Scientist: The target is a DUF3387 domain-containing protein from Bacteria. Its site is mostly helical, with greasy leucine, valine, phenylalanine and tryptophan side chains set among lysines, arginines and acids, and loops along the edge. A binder has to bury oily surface there without stranding charge or forcing in bulk. The starting minibinder has 87 residues and meets the site with two helices.

Target sequence: MAKEMLDLADKENEMGLTNEEMAFYDALTKPQVVKDLYTNDQLIGITKELTEQLRKSRTIDWEKTESARAGMRRMIKRVLKKYDYPPEGDEEAMTTVIQQCEMWTDNI

Starting binder sequence: SSSSEGESEAARRLRAEMERRQPAFNAFLEEKIQEKMARFDAELAQSGASPEEKERRRQEKLRRLKIEAVFYAALFEAVQRVMAALQ

A model of the two together, with the target as the first chain:
């Protein structure tokens, strides 16, 4: 039977997403309005770039310092601004949302 | 579709903690909507617009804020899922 060489890949699926990227994409695209306002290529782009930034926050080489957290926040904001997510969103609200997500890094 | 077999206990605890926080995050978004609406209502009061025009603008602003909050909620859940899926 045609066992594709994808068995050797790190579980990339039919959209080219790894398992953690697919988890992000599934949650991001639950609301129909998100799917209405962005192309699938844009949603995949957001998914891959943000997942990469989140993965960097969890690597052994990435320390939990205030400087590293601030750098991660800036990179996440740049990705979201690059894709205009949300449309016409303001910087203060975006900063606050990112800070709420950072509670993961506090090891609570 | 998640493939999170073999999660560490720390990862499961953190995922459960983030899921407990979803209602608080939603309440936070609602509070921000109310805060922005209060500021918008104050601007409308000084605009001199008719009551019918104020109501139309108010409803449109509220609709836009609710849509914006949907994007933030989707992002919060998406981040939550990635953090739970990472080893």
């Amino acid at each position: 039977m045609a066992k594709e060489m994808l068995d050797l890949a790190d579980k990339e699926n039919e959209m080219g997403l790894t398992n953690e990227e697919m988890a992000f994409y599934d949650a991001l695209t639950k609301p129909q309005v998100v799917k209405d306002l962005y192309t699938n290529d844009q949603l995949i782009g957001i998914t891959k770039e943000l997942t990469e930034q989140l993965r960097k926050s969890r690597t052994i080489d990435w320390e939990k310092t205030e400087s590293a957290r601030a750098g991660m926040r800036r990179m996440i904001k740049r990705v979201l601004k690059k894709y205009d997510y949300p449309p016409e969103g303001d910087e203060e609200a975006m900063t606050t949302v990112i800070q709420q997500c950072e509670m993961w890094t506090d090891n609570i | 579709s998640s493939s999170s077999e073999g999660e560490s206990e720390a990862a499961r605890r953190l995922r459960a903690e983030m899921e407990r926080r979803q209602p608080a995050f939603n309440a936070f978004l609602e509070e921000k909507i109310q805060e922005k609406m209060a500021r918008f209502d104050a601007e409308l009061a000084q605009s001199g617009a008719s009551p019918e025009e104020k109501e139309r603008r108010r409803q449109e602003k509220l609709r836009r804020l609710k849509i914006e909050a949907v994007f933030y909620a989707a992002l919060f859940e998406a981040v939550q899922r990635v953090m739970a899926a990472l080893q």

Colleague: One caution first: every structure and every outcome we discuss is computed, and none has been measured at the bench. At the start, the binder's helix 2 does most of the work. Its F71 sits among the target's V33, V34, L37, Y38, Y85, P86 and P87, and its E77 forms a salt bridge with the target's K30. Helix 1 adds L14 and M18 against the target's W104.

Scientist: Trial 1 makes two substitutions in the binder, F25W + L75Q, one on each helix. What happens?

Colleague: There is a large predicted loss, so the start remains the running best. F25 touches the target's V97 and L75 touches its L80; with both changed, the model can't place the binder reliably. Glutamine is polar where leucine met another leucine, which may hurt, but the pair can't be separated.

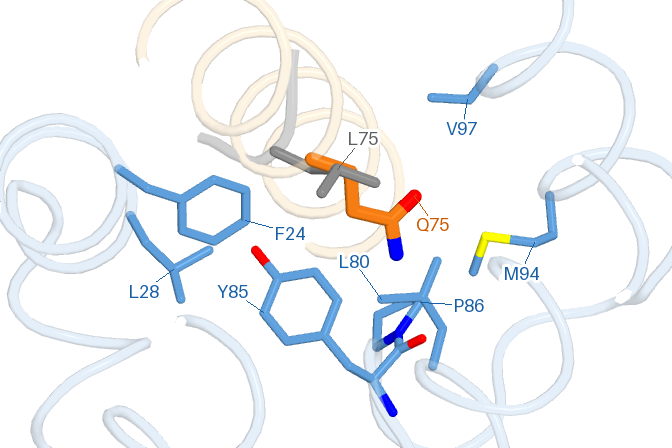
Binder L75Q from trial 1, laid onto the earlier design's pose, with the old side chain gray, the new one orange and target residues including L80, P86 and V97 blue. Here and below, any dashes link polar atoms that lie close in one sampled model; the description keeps to bonds found in a majority of the models.

Scientist: Trial 2 is Y72F, on helix 2. That removes only a hydroxyl.

Colleague: Even so, it scores far below the running best and is dropped. Y72 lies against the target's P86, A93, M94 and V97, and the phenylalanine version has no dependable predicted placement. No hydrogen bond from Y72 is listed, so the contacts don't explain why losing the hydroxyl costs so much.

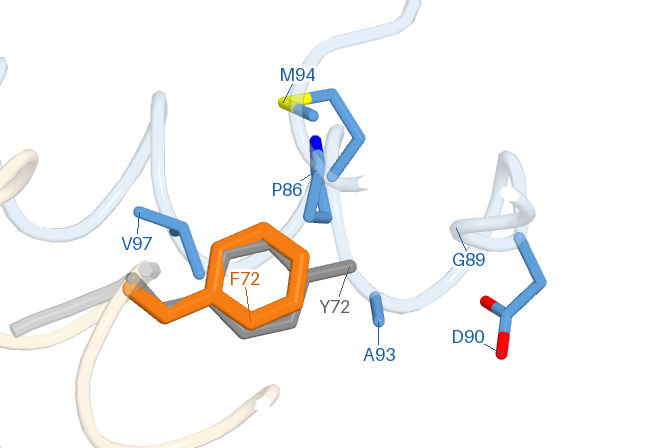
Binder Y72F, laid onto the earlier design's pose, near target residues P86, A93, M94 and V97.

Scientist: Trial 3 is V79I, also on helix 2.

Colleague: Predicted affinity rises, and I79 is carried forward. Valine touches the target's L54 and C101, and isoleucine keeps both neighbours. The likely benefit is one more carbon of greasy surface against them.

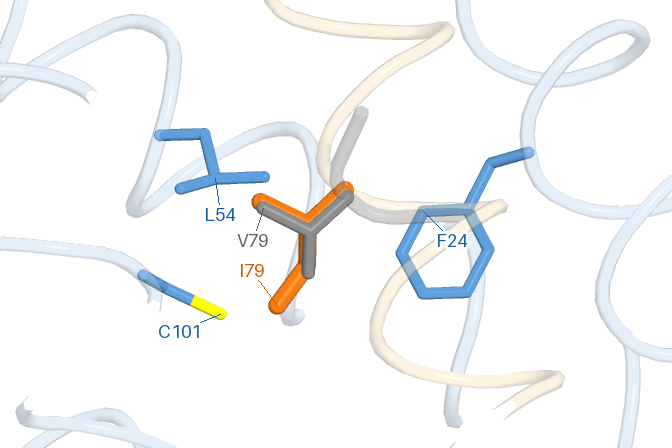
Binder V79I beside target residues F24, L54 and C101.

Scientist: Trial 4 is A85M, near the end of helix 2, made on the design with I79.

Colleague: Predicted binding is improved again, so M85 stays. The alanine reaches only the target's E20; the methionine touches N19 as well, and the binder's L86 gains contact with the target's L54. A longer, flexible side chain probably covers more surface here.

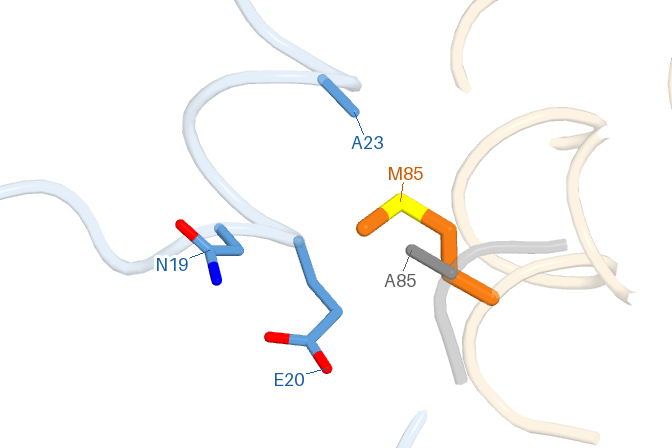
Binder A85M beside target residues N19, E20 and A23.

Scientist: Trial 5 joins K36Q on helix 1 with E68D on helix 2.

Colleague: The pair is expected to enhance affinity, and both are carried forward. K36 gives up a salt bridge with the target's D90, and Q36 makes no lasting contact in its place. D68 still touches the target's P86, as E68 did. Elsewhere, the binder's R21 now hydrogen-bonds to the backbone of the target's D106 and N107, and E17 meets I108. Those new contacts may outweigh the lost salt bridge, but which substitution helps is unknown.

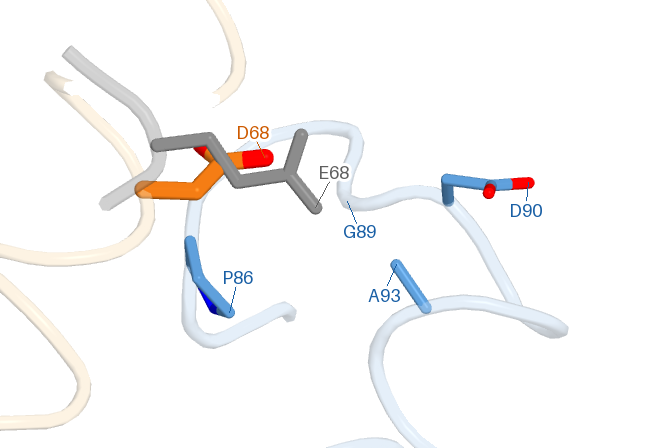
Binder E68D from trial 5 near target residues P86, G89, D90 and A93.

Scientist: The running best now has I79, M85, Q36 and D68. Trial 6 tests L86W at the far end of helix 2.

Colleague: Predicted affinity falls, so L86 stays. Locally the tryptophan looks richer: it keeps the target's L54, R55 and R58 and adds contact and a hydrogen bond with E20. Meanwhile, the binder's E17 loses I108 and R21 loses its bond to D106. Perhaps the larger ring disturbs the fit elsewhere, but the local contacts alone would not predict this result.

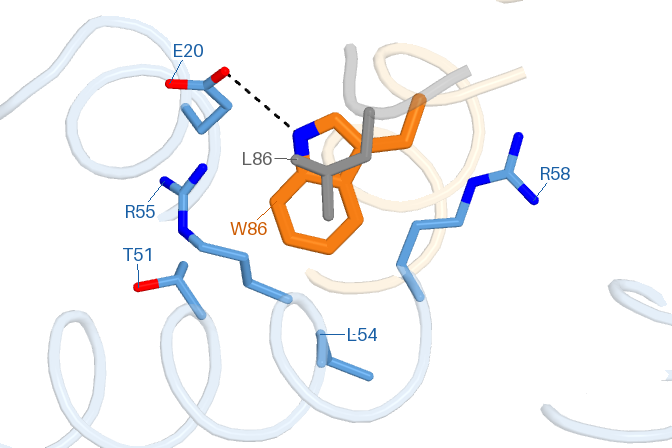
Binder L86W among target residues E20, T51, L54, R55 and R58.

Scientist: Trial 7 is A78L, in the middle of helix 2.

Colleague: That brings a large predicted loss, and A78 stays. The alanine rests on the target's F24 and L28, and with leucine the predicted placement is no longer trustworthy. Leucine is greasy enough for those neighbours, so its size is the likelier problem.

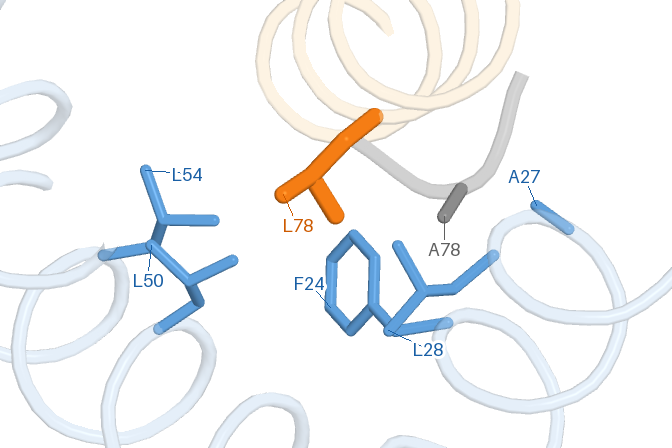
Binder A78L near target residues F24, A27, L28, L50 and L54.

Scientist: Trial 8 turns to helix 1 with E17Y.

Colleague: It scores far below the running best, and E17 is kept. The glutamate touches the target's I108, while the tyrosine design has no reliable pose. An aromatic ring might be expected to suit an isoleucine, so the contacts leave this result unexplained.

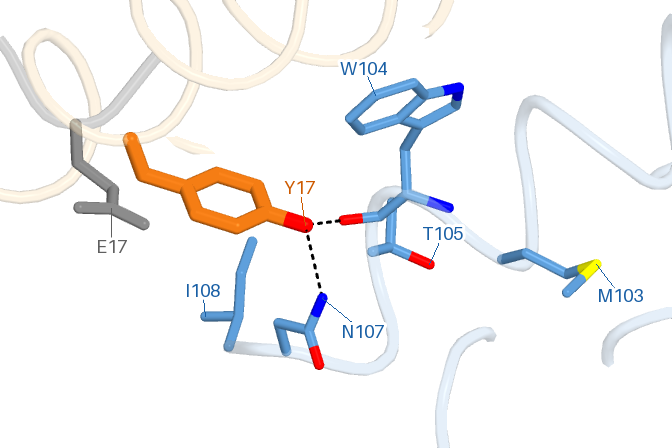
Binder E17Y near target residues M103, W104, T105, N107 and I108.

Scientist: Trial 9 is A74V, one turn before A78 on helix 2.

Colleague: Predicted binding is much reduced, so A74 stays. The alanine touches the target's L28 and P31; valine leaves the model unsure where the binder sits. The added bulk is a plausible cause, since valine is no less greasy.

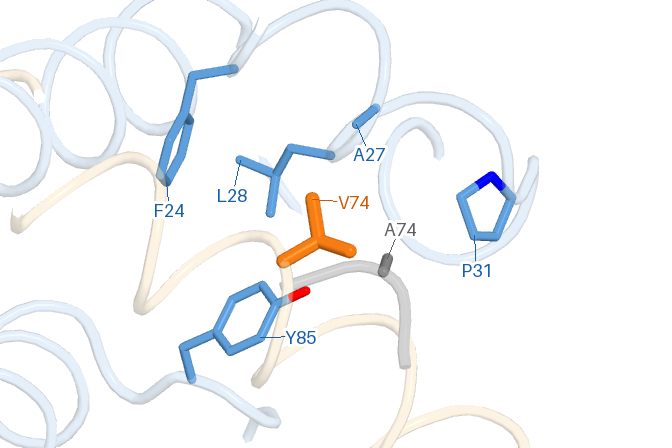
Binder A74V, laid onto the earlier design's pose, near target residues F24, A27, L28, P31 and Y85.

Scientist: Trial 10 pairs R64N with M83L, both on helix 2.

Colleague: The pair is expected to reduce affinity sharply, and neither is kept. R64 hydrogen-bonds to the backbone of the target's P87 and E88, and M83 touches its W62 and M72. The changed design has no trustworthy placement. Asparagine is shorter than arginine and may not reach that loop, but the loss can't be assigned to either substitution.

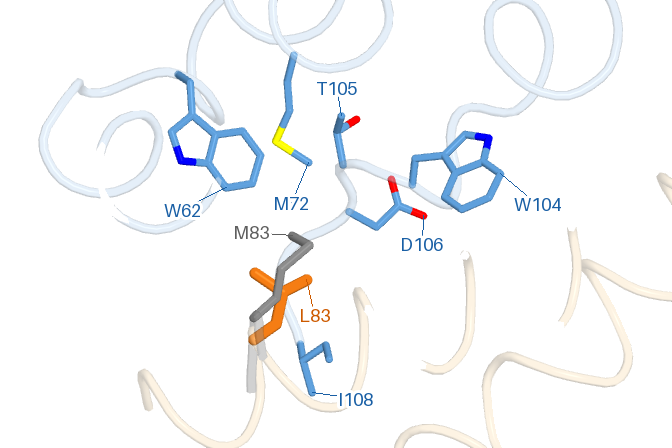
Binder M83L from trial 10, laid onto the earlier design's pose, near target residues W62, M72, W104 and I108.

Scientist: Trial 11 combines L29R on helix 1 with M85F on helix 2.

Colleague: There is a predicted loss, and the running best is unchanged. R29 swaps the leucine's contact with the target's V97 for contact and a hydrogen bond with Q100. F85 touches N19 and E20, just as M85 does. Putting a charge where leucine met valine may be the cost, though the two changes were not tried apart.

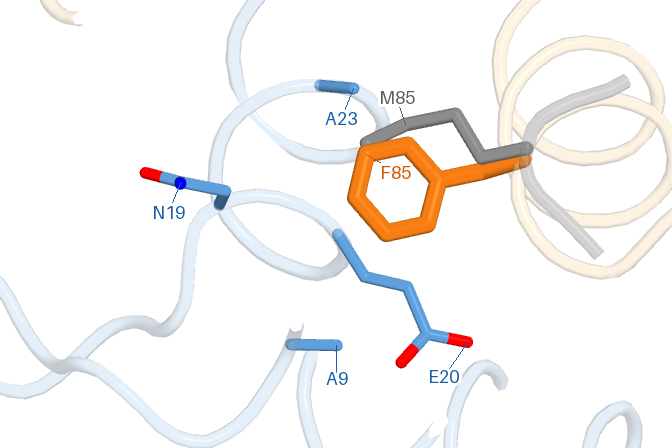
Binder M85F from trial 11 near target residues A9, N19, E20 and A23.

Scientist: Trial 12 brings A74V back, now together with F25Y.

Colleague: Predicted affinity falls a long way, and both are dropped. V74 keeps the target's L28 and P31, but Y25 trades C101, M103 and W104 for Q100. The whole pose shifts, and R21 loses its bonds to D106 and N107. Tyrosine's polar hydroxyl may suit that greasy cluster poorly, yet A74V alone also did badly, so F25Y can't be blamed by itself.

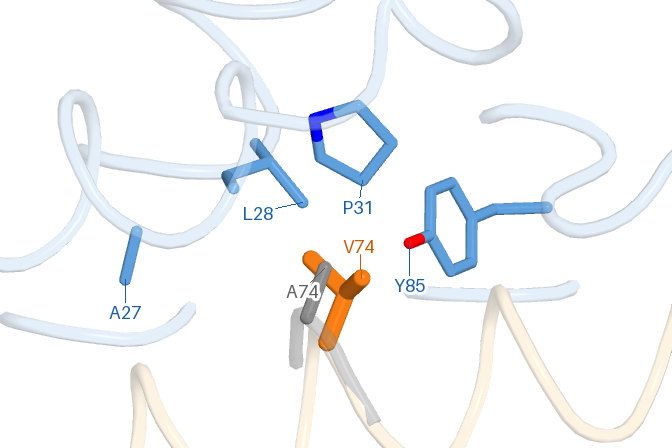
Binder A74V from trial 12 near target residues A27, L28, P31 and Y85.

Scientist: Trial 13 returns to position 78 with A78E.

Colleague: Again the predicted loss is large, and A78 remains. The target's F24 and L28 would now face a side chain that is both longer and charged, and no dependable pose results. Since leucine fails here too, size alone may be enough to do the damage.

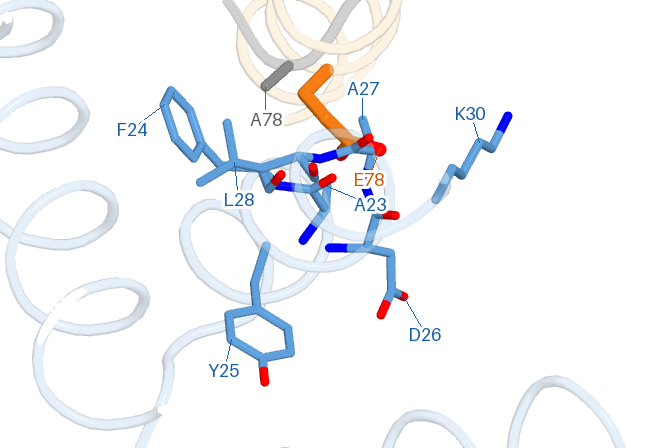
Binder A78E, laid onto the earlier design's pose, near target residues F24, D26, L28 and K30.

Scientist: Trial 14 joins L14N on helix 1 with F76V on helix 2.

Colleague: It scores far below the running best, so both original residues stay. N14 leaves the target's I108 for W104 and N107, with a hydrogen bond to N107. V76 gives up M103 and W104 and touches V97 instead. The binder shifts and R21's bonds to D106 and N107 go. Both substitutions shrink greasy surface, a likely cost, but their shares are unknown.

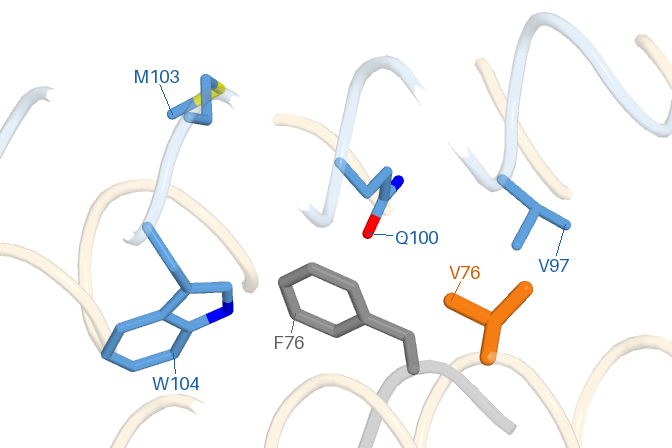
Binder F76V from trial 14 near target residues V97, Q100, M103 and W104.

Scientist: Trial 15 is A78Y + Q80F, both on helix 2.

Colleague: Predicted binding is again far worse, and neither is carried forward. A78 sits on the target's F24 and L28, while Q80 touches I108 and hydrogen-bonds to the backbone of M103. Phenylalanine can't make that side-chain bond, and tyrosine is much bulkier than alanine. Either could contribute to the unreliable placement.

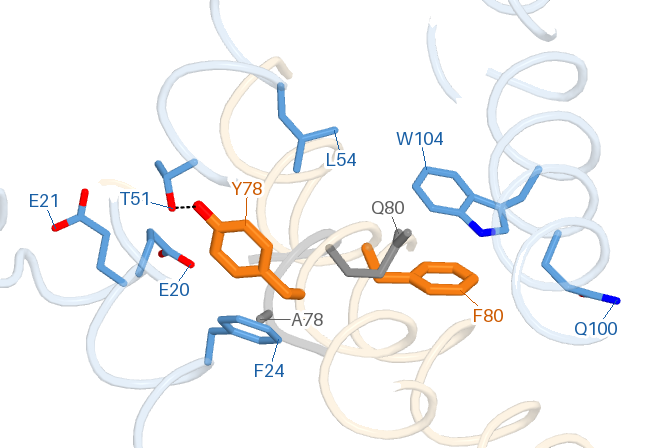
Binder A78Y and Q80F near target residues F24, L54, Q100 and W104.

Scientist: Trial 16 goes back to position 79 with I79F.

Colleague: There is a predicted loss, so I79 stays. The phenylalanine keeps the target's L54 and I76 and adds F24, L50 and C101, but loses W104. Elsewhere, L29 loses V97 and L75 loses W104. The ring may be too large to suit its surroundings, despite touching more residues itself.

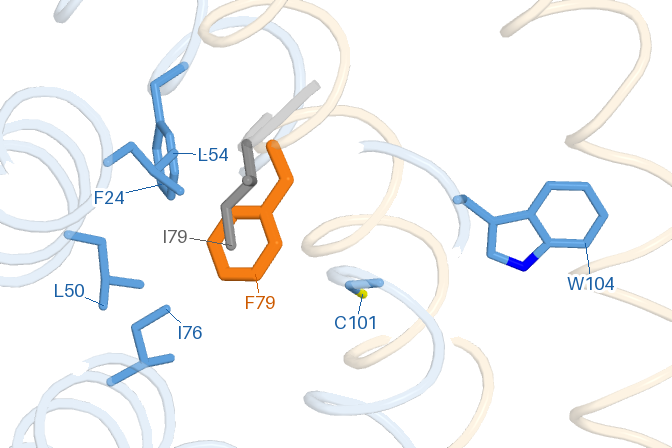
Binder I79F near target residues F24, L50, L54, I76, C101 and W104.

Scientist: Trial 17 pairs S3P, in a loop, with L14E on helix 1.

Colleague: Predicted affinity falls, and neither is kept. S3 has no lasting target contact before or after. L14 touches the target's I108, while E14 touches nothing steadily, and E17 and R21 lose their contacts with I108, D106 and N107. A charge is a poor match for isoleucine, which probably matters, though S3P can't be ruled out.

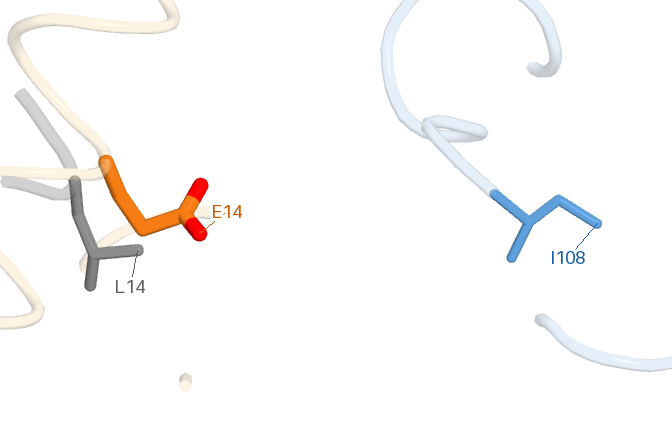
Binder L14E from trial 17 near target residue I108.

Scientist: So which design stands at the end, and how does it compare with the start?

Colleague: The overall best is the one from trial 5, carrying V79I, A85M, K36Q and E68D. It scores far above the start in predicted affinity, and its modelled interface is confident.

Final binder sequence: SSSSEGESEAARRLRAEMERRQPAFNAFLEEKIQEQMARFDAELAQSGASPEEKERRRQEKLRRLKIDAVFYAALFEAIQRVMAMLQ

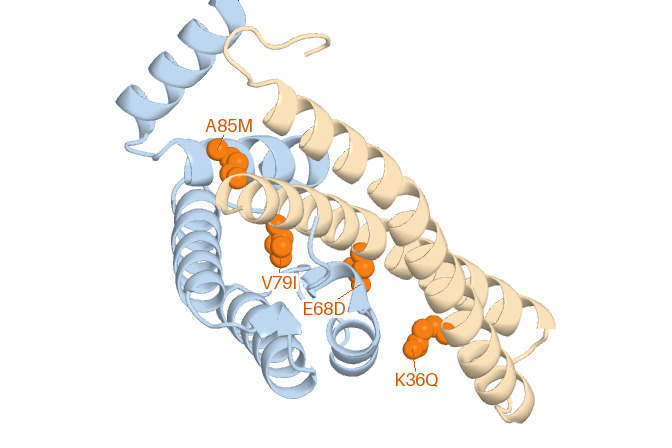
The whole final complex, with the target pale blue, the binder pale orange and the side chains that differ from the start as orange spheres.

Scientist: What does this target want from a binder, then?

Colleague: The predictions favor a helix 2 that is greasy but closely fitted. Position 78, against the target's F24 and L28, favors alanine: leucine and glutamate each fail alone, and tyrosine fails alongside Q80F. Position 74, by L28 and P31, also favors alanine over valine. Position 79 wants a mid-sized greasy side chain, with isoleucine above both valine and phenylalanine. At 85, methionine beats alanine; phenylalanine was tried only with L29R, so its own effect is open.

Scientist: And the rest of the interface?

Colleague: Keep Y72 and L86, since the single substitutions tried there score lower. F71 and E77 carry broad greasy contact and the salt bridge to K30, but neither was tested. On helix 1, E17 is favored over tyrosine, and a greasy residue at 14 seems to suit I108, though both replacements came with a partner. F25, R64, L75, F76, Q80 and M83 are also best left alone for now, as their changes were tested only in pairs. The things to avoid are extra bulk at the two alanines and, more tentatively, polar or charged side chains where the target is greasy. More contacts do not guarantee a better prediction: L86W and I79F both gain some locally and still score below the running best.